# Side-chain changes in a nanobody directed at a Bacillales sigma factor

The surface covered by the nanobody is a largely helical face of the target, a sigma factor from Bacillales. It combines hydrophobic and aromatic side chains with glutamines and several acidic residues.

Target sequence: MNIKLGLVARAKAGDSDAFQMLIHQEKANLYKMAFVYTRNEDDALEVFQETVYKALISISTLKDDQYVTTWLTRVLINTSVQHRGSGLSFRGLV

Starting nanobody: QVQLVESGGGLVQPGRSLRLSCAASGYTLSKQLAAWYRQAPGKQRELVASIIGLDLELYADSVKGRFTISRDNGKNTVYLQMNSLKPEDTAVYYCNVGVREYWGQGTQVTVSS

In silico complex, binder last:
């Protein structure tokens, strides 16, 4: 039995418990990656929050459930870059 | 039209508790992101706690174990229970829904002897 694929399918159907369980499995890696990109604990927390929210509203668009971890990672990276770019736009014209 | 109304701030002594409320209208909080941010004088606004989806909770390290975020979907309200308050918790606390999309006007929390 592939418990992770079952969680993805349930999360895509709007099952909030399944979504939460899926995110808990990915949390440590996602949080670590957010820190790598932001280099700041407060910014990493915000990036992680945004990643989880974006994933919540868009997981139904995931075409192949086997790639959920890669997909979450890509959402996080894009969010991290967007977050840094916003900060660079404000301060980063050095 | 989305409105967020924070309440429950005030002046308290260190070690005491406060409960902040954020009542939403024009926006349904169920299964959404709701968060508390704070801004102390001379500092940038920082994320304190979030509740995402059904009950996924996130906390800044500085408040873990002391603060608890919760949501009452029947009242369309999000709460921040703040225990063991410290002077460094002094700030204006803002309710946020969405990813920094809608904000309340803020409620002042002052922790002082």
């Amino acid at each position: 039995m592939n418990i992770k694929l079952g969680l993805v399918a349930r999360a895509k159907a709007g099952d909030s418990d399944a979504f939460q369980m899926l995110i808990h499995q990915e949390k440590a890696n996602l949080y670590k990656m957010a820190f790598v990109y932001t280099r700041n604990e407060d910014d990493a927390l915000e990036v992680f929050q945004e990643t989880v929210y974006k994933a919540l509203i868009s997981i139904s668009t995931l075409k192949d459930d086997q790639y959920v971890t890669t997909w979450l990672t890509r959402v996080l990276i894009n969010t991290s870059v967007q977050h840094r770019g916003s900060g660079l736009s404000f301060r980063g014209l050095v | 039209q989305v409105q967020l109304v924070e309440s429950g701030g005030g002046l308290v002594q260190p070690g005491r508790s406060l409960r902040l409320s954020c009542a939403a209208s024009g926006y349904t909080l169920s299964k959404q992101l709701a968060a508390w941010y704070r801004q102390a004088p001379g500092k940038q606004r920082e994320l304190v706690a979030s509740i995402i989806g059904l009950d996924l909770e996130l906390y800044a390290d500085s408040v873990k174990g002391r603060f608890t975020i919760s949501r009452d979907n029947g009242k369309n309200t999000v709460y921040l229970q703040m225990n063991s308050l410290k002077p460094e918790d002094t700030a204006v606390y803002y309710c946020n829904v969405g990813v920094r999309e809608y904000w309340g006007q803020g409620t002042q929390v002052t922790v002082s002897s």

Residues are numbered sequentially along each chain, not by an antibody scheme. All structures and outcomes described here are computed, not measured. Each variant is built from, and compared with, the best design so far, termed the reference.

## 1. Asp55Asn

Asp55Asn seems to enhance predicted affinity, and it is carried forward. This CDR2 residue keeps its hydrogen bond to target Gln20, while binder Leu56 gains contact with target Phe19. A neutral amide may suit a site near target Asp17 better than a negative charge does.

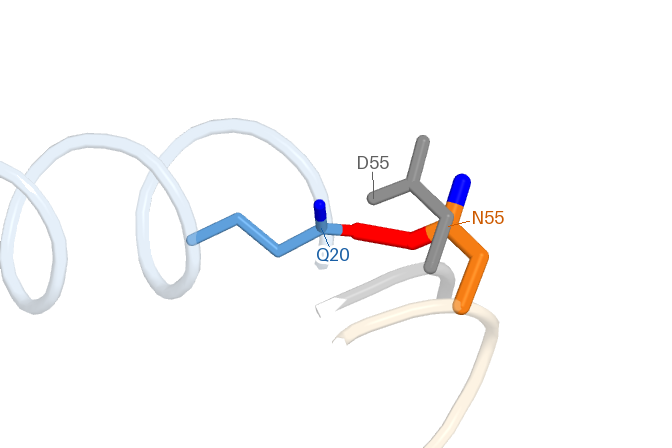
Asp55Asn beside target Gln20, with the old side chain in gray, the new in orange and target residues in blue. Here and below, any dashes link polar atoms that lie close in one sampled model; the discussion ignores those that don't recur across predictions.

## 2. Ala35Thr/Leu56Thr

The computed verdict on Ala35Thr/Leu56Thr is greatly reduced binding. No reliable pose emerges. In the reference, CDR1 Ala35 only grazes target Gln49, whereas binder Leu56 lies against target Phe19, Gln20, Ile23 and Val52. A small, polar threonine may cover this mostly hydrophobic patch poorly, although the edits are not separated.

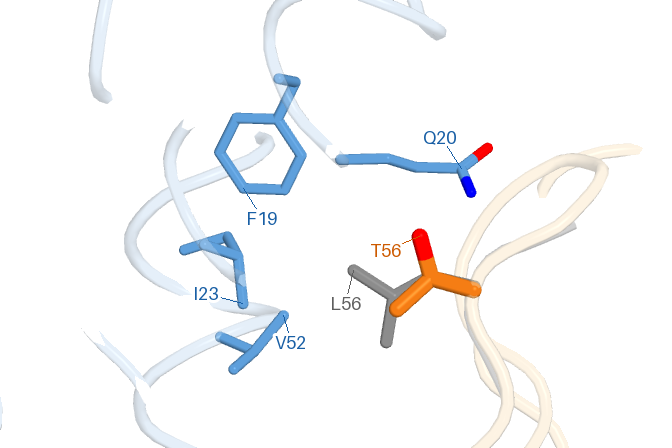
Leu56Thr overlaid on the reference pose, with target Phe19, Gln20, Ile23 and Val52.

## 3. Leu56Ile/Leu58Ile/Val99Leu

If Leu56Ile/Leu58Ile/Val99Leu is made, binding is predicted to be better, and this variant becomes the reference. In CDR2, Ile56 gives up target Ile23, while Ile58 adds target Leu45 to Phe48 and Gln49. In CDR3, Leu99 reaches target Gln49 as well as Glu50 and Tyr53. Binder Tyr37 gains a hydrogen bond to target Glu46, and Asn55 engages target Gln20 more closely. Together, the reshaped aliphatic side chains appear to fit more snugly.

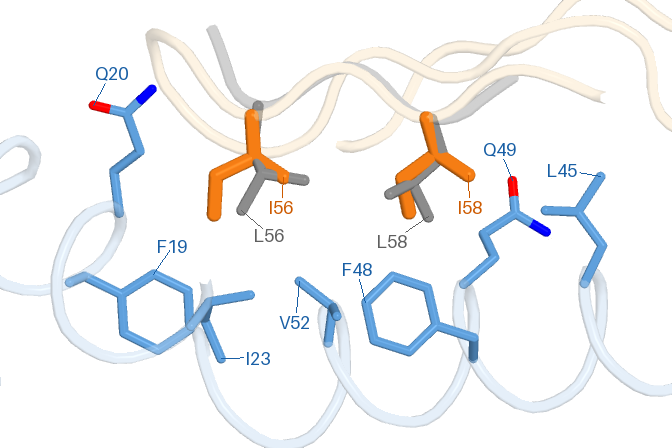
Leu56Ile and Leu58Ile with target Phe19, Gln20, Ile23, Leu45, Phe48, Gln49 and Val52.

## 4. Gln32Arg/Ile58Phe

If Gln32Arg/Ile58Phe goes ahead, the reference is expected to remain much the better binder. CDR1 Arg32 lacks the glutamine's hydrogen bond to target Tyr53. Phe58 additionally reaches target Val52, but binder Asn55 loses hydrogen bonds to target Asp17 and Gln20, suggesting that the larger ring may displace CDR2.

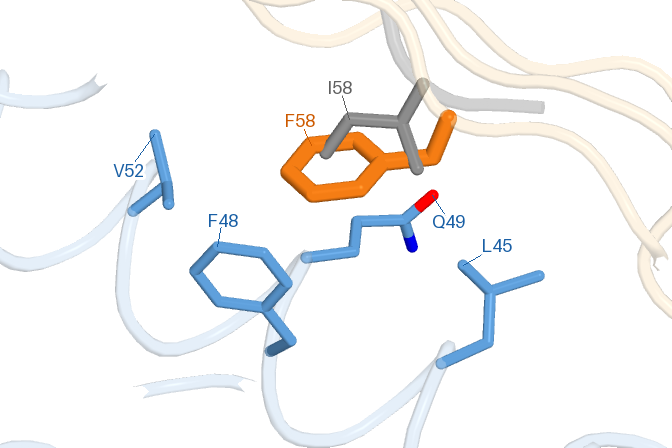
Ile58Phe with target Leu45, Phe48, Gln49 and Val52.

## 5. Gly53Ser/Asn55Tyr/Leu99Ile

The Gly53Ser/Asn55Tyr/Leu99Ile variant is predicted to bind far less avidly than the reference. Its placement is uncertain. The edits enlarge a CDR2 glycine near target Leu56, replace the amide bonded to target Asp17 and Gln20, and reshape the side chain against target Tyr53. Any could contribute.

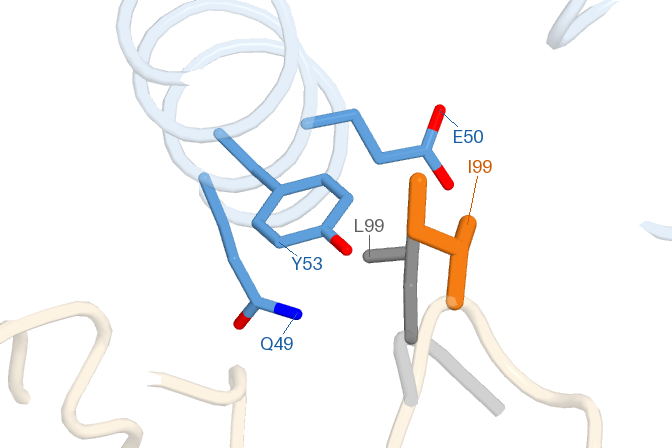
Leu99Ile with target Gln49, Glu50 and Tyr53.

## 6. Lys31Ile/Ser50Tyr/Tyr59Phe

Lys31Ile/Ser50Tyr/Tyr59Phe seems to diminish predicted affinity severely. The model finds no convincing pose. Binder Lys31 and Tyr59 only brush target Leu56 and Leu45, respectively, whereas CDR2 Ser50 hydrogen-bonds to target Gln49, making it the most plausible source of the loss.

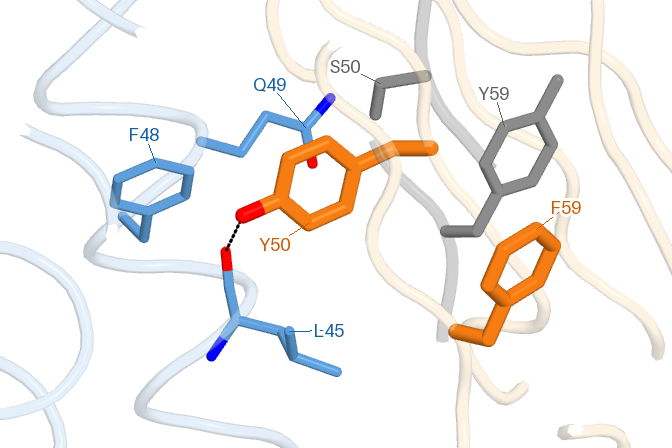
Ser50Tyr and Tyr59Phe with target Leu45, Phe48 and Gln49.

## 7. Leu54His

The computed verdict on Leu54His is essentially unchanged binding, and the reference stands. Both side chains rest against target Ser16, so this CDR2 position apparently does not require an aliphatic group.

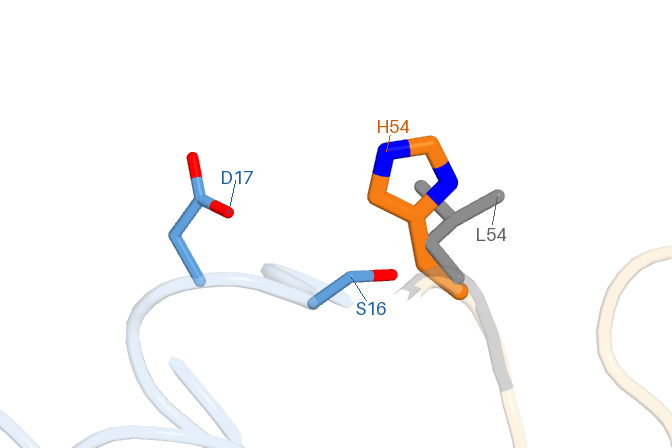
Leu54His with target Ser16 and Asp17.

## 8. Ser50Ala/Tyr59His/Leu99Val

If Ser50Ala/Tyr59His/Leu99Val is made, binding is expected to be much poorer. No dependable pose is obtained. Ala50 lacks the hydroxyl that bonds to target Gln49, Val99 shortens the reach of CDR3, and His59 alters a marginal contact. Their separate effects are unresolved.

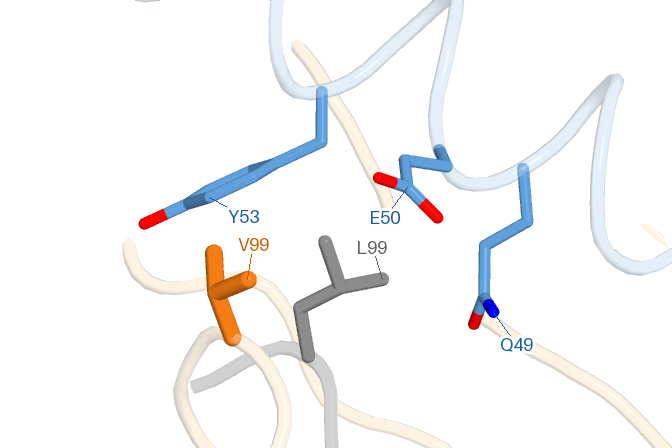
Leu99Val overlaid on the reference pose, with target Gln49, Glu50 and Tyr53.

## 9. Gly53Arg/Arg100Lys

If Gly53Arg/Arg100Lys goes ahead, the reference is predicted to bind far better. CDR3 Arg100 forms salt bridges with target Glu46 and Glu50; lysine, lacking the broad guanidinium group, keeps only that to Glu46. Arg53 meets target Leu56, but binder Tyr37 loses its bond to target Glu46, and Ile52 its contact with target Gln49.

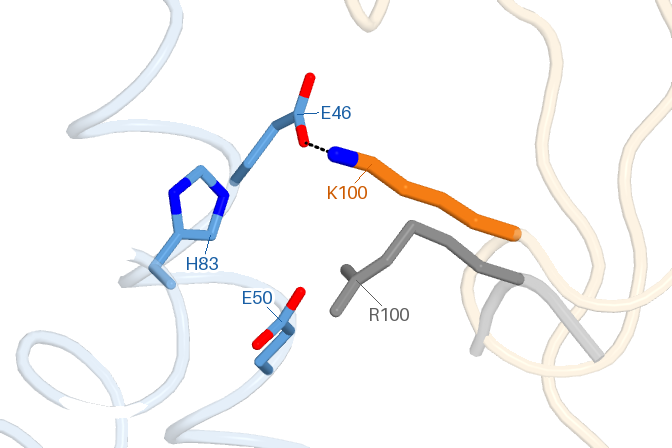
Arg100Lys with target Glu46, Glu50 and His83.

## 10. Leu99Lys/Arg100Lys

The Leu99Lys/Arg100Lys variant is predicted to bind less avidly than the reference. Lys100 again loses target Glu50, although it touches Phe90. Lys99 retains target Tyr53 but not Gln49 or Glu50. Extra positive charge near the glutamates apparently does not compensate for the lost contacts.

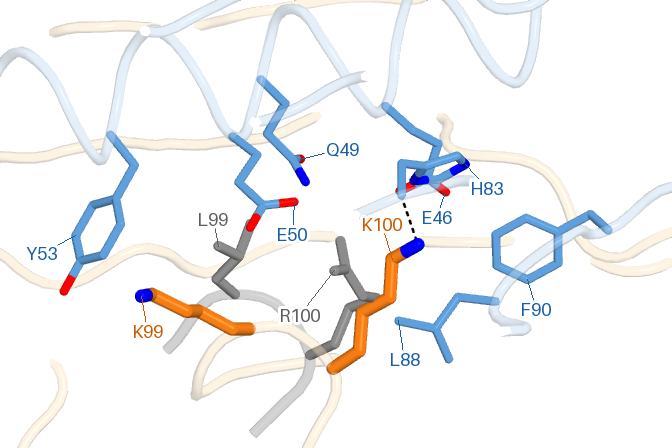
Leu99Lys and Arg100Lys with target Glu46, Gln49, Glu50, Tyr53 and Phe90.

## 11. Ile58Lys/Tyr59Phe

Ile58Lys/Tyr59Phe seems to diminish predicted affinity sharply. The complex cannot be modelled with confidence. Lysine would bring a charge to the hydrophobic surface of target Leu45 and Phe48, a likelier cause than removal of the peripheral Tyr59 hydroxyl.

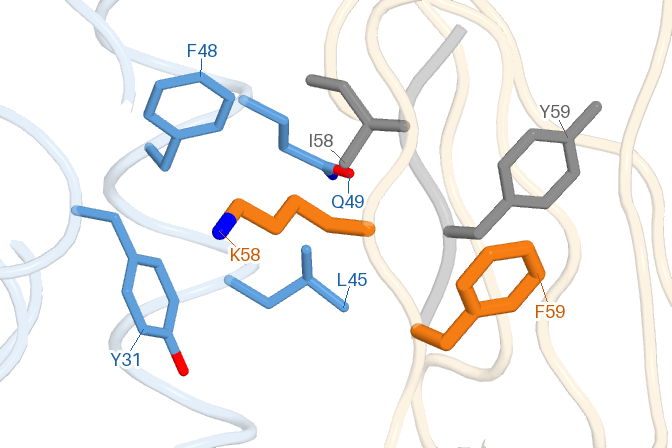
Ile58Lys and Tyr59Phe with target Tyr31, Leu45, Phe48 and Gln49.

## 12. Gly53Thr/Leu54Gly/Tyr59Phe

The computed verdict on Gly53Thr/Leu54Gly/Tyr59Phe is reduced binding. Thr53 contacts target Leu56, Gly54 largely withdraws from target Ser16, and Phe59 stays marginal. Binder Ile52 loses target Gln49 and Tyr53, and Asn55 its bond to target Asp17, which suggests a shifted CDR2.

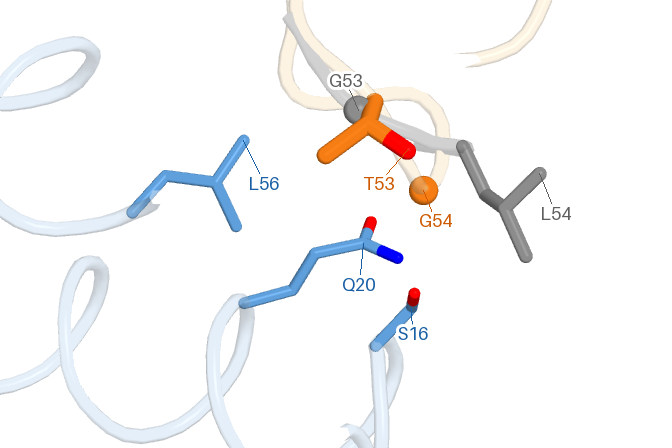
Gly53Thr and Leu54Gly with target Ser16, Gln20 and Leu56.

## 13. Gly53Ser

If Gly53Ser is made alone, binding is predicted to be poorer. Serine gains a hydrogen bond to target Ser16, but binder Leu54 loses contact with that residue. The new bond may come at the expense of the loop's fit.

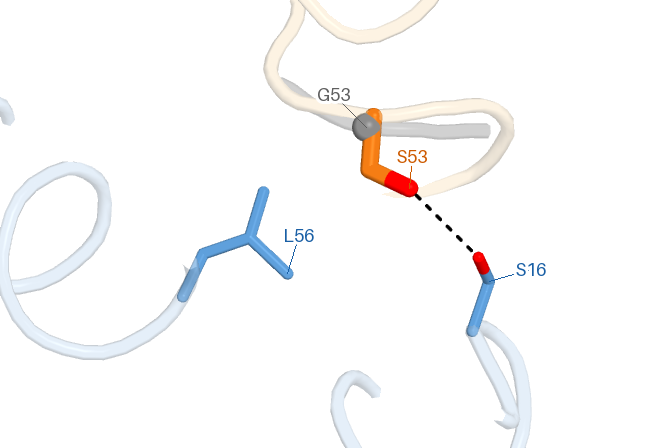
Gly53Ser with target Ser16 and Leu56.

## 14. Ser50Tyr

If Ser50Tyr goes ahead alone, the reference is expected to be much the stronger binder. No credible pose results, so this edit could by itself account for variant 6. The serine lies directly against target Gln49, probably leaving no room for a ring.

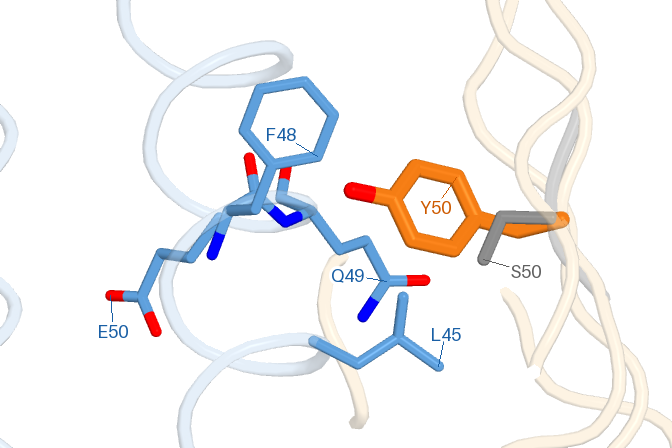
Ser50Tyr overlaid on the reference pose, with target Leu45, Phe48, Gln49 and Glu50.

## 15. Gly53Ala

The Gly53Ala variant is expected to bind less avidly than the reference. Alanine makes no lasting target contact, and binder Asn55 sits less closely against target Gln20. Since every variant replacing Gly53 fares worse, the loop may need glycine's backbone freedom.

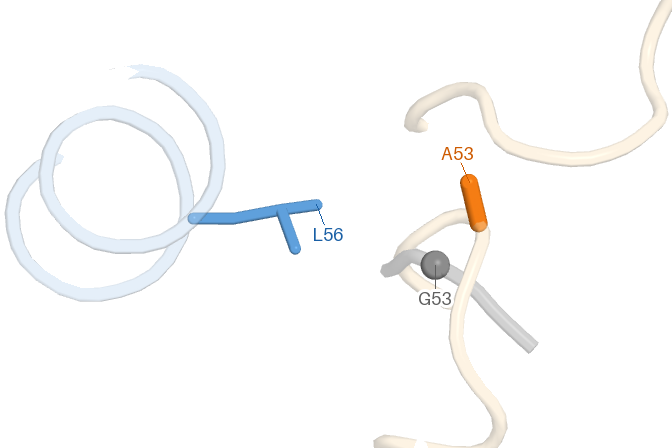
Gly53Ala beside target Leu56.

## 16. Ile58Val/Leu99Arg

Ile58Val/Leu99Arg seems to diminish predicted affinity. Arg99 gains a salt bridge to target Glu50, but neither it nor the shorter Val58 maintains contact with target Gln49, and binder Tyr37 loses its bond to target Glu46. These losses appear to outweigh the added ion pair.

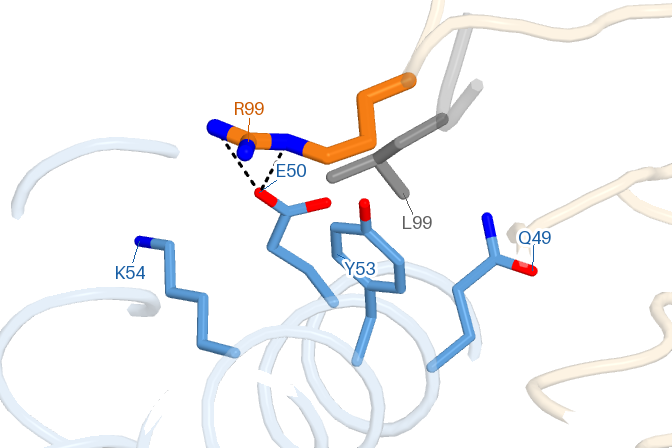
Leu99Arg with target Gln49, Glu50, Tyr53 and Lys54.

## 17. Lys31Asn/Leu33Tyr

The computed verdict on Lys31Asn/Leu33Tyr is improved binding, and both CDR1 edits are carried forward. Tyr33 preserves leucine's contacts with target Gln49 and Tyr53 and adds a hydrogen bond to Gln49, while Asn31 remains peripheral. Binder Leu47 loses contact with target Glu46, and Ser50 lies less tightly against target Gln49. The tyrosine plausibly explains the gain, but is not tested alone.

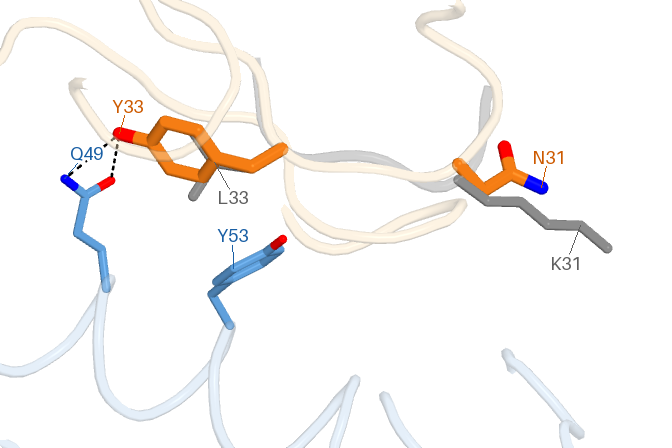
Lys31Asn and Leu33Tyr with target Gln49 and Tyr53.

## 18. Asn31Met/Ile58Ser

If Asn31Met/Ile58Ser is made, binding is predicted to be far poorer. No trustworthy pose is found. Binder Asn31 scarcely meets the target, so the likelier cause is a small, polar Ser58 leaving target Leu45 and Phe48 uncovered.

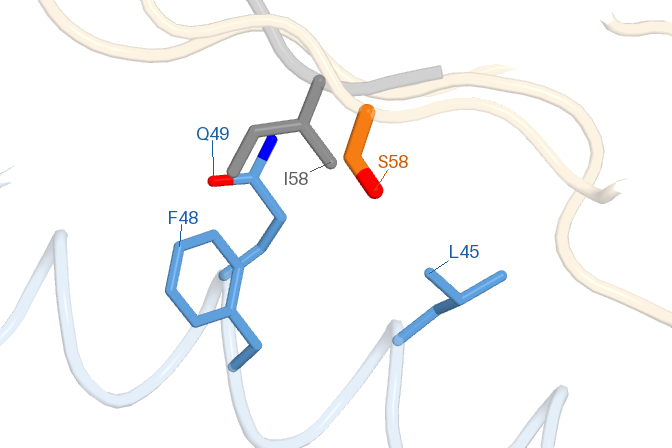
Ile58Ser with target Leu45, Phe48 and Gln49.

## The final design and the target's preferences

The best design is variant 17, which carries Lys31Asn/Leu33Tyr/Asp55Asn/Leu56Ile/Leu58Ile/Val99Leu. It is predicted to bind far better than the starting nanobody, with moderate confidence in the interface.

Final nanobody: QVQLVESGGGLVQPGRSLRLSCAASGYTLSNQYAAWYRQAPGKQRELVASIIGLNIEIYADSVKGRFTISRDNGKNTVYLQMNSLKPEDTAVYYCNVGLREYWGQGTQVTVSS

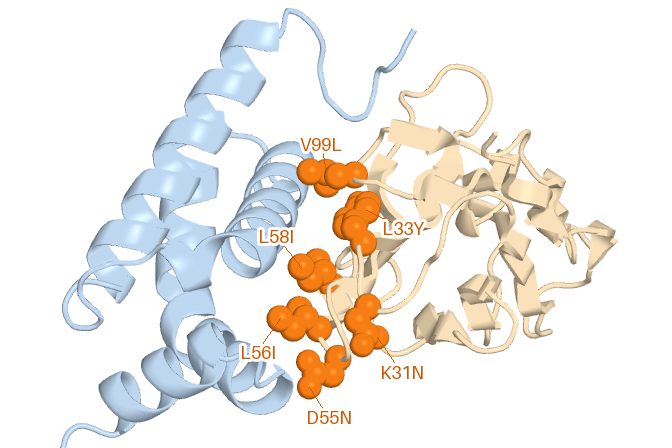
The final complex, with the target in pale blue, the binder in pale orange and side chains differing from the start as orange spheres.

The predictions favor a binder that surrounds target Gln49 with hydrogen-bonding groups, here Tyr33, Tyr37 and a small Ser50. Around these they favor medium-sized aliphatic side chains: Ile52 against target Val52 and Tyr53, Ile56 against target Phe19 and Ile23, Ile58 against target Leu45 and Phe48, and Leu99 against target Tyr53. A neutral Asn55 suits target Asp17 and Gln20, and Arg100 bridges target Glu46 and Glu50. Binder position 54 accepts leucine or histidine.

The clearest changes to avoid are replacing binder Gly53 and placing a bulky residue at position 50. On the weaker evidence of combined edits, the predictions also disfavor threonine at binder position 56, a smaller, charged or aromatic residue at 58, a positive charge at 99 and lysine at 100.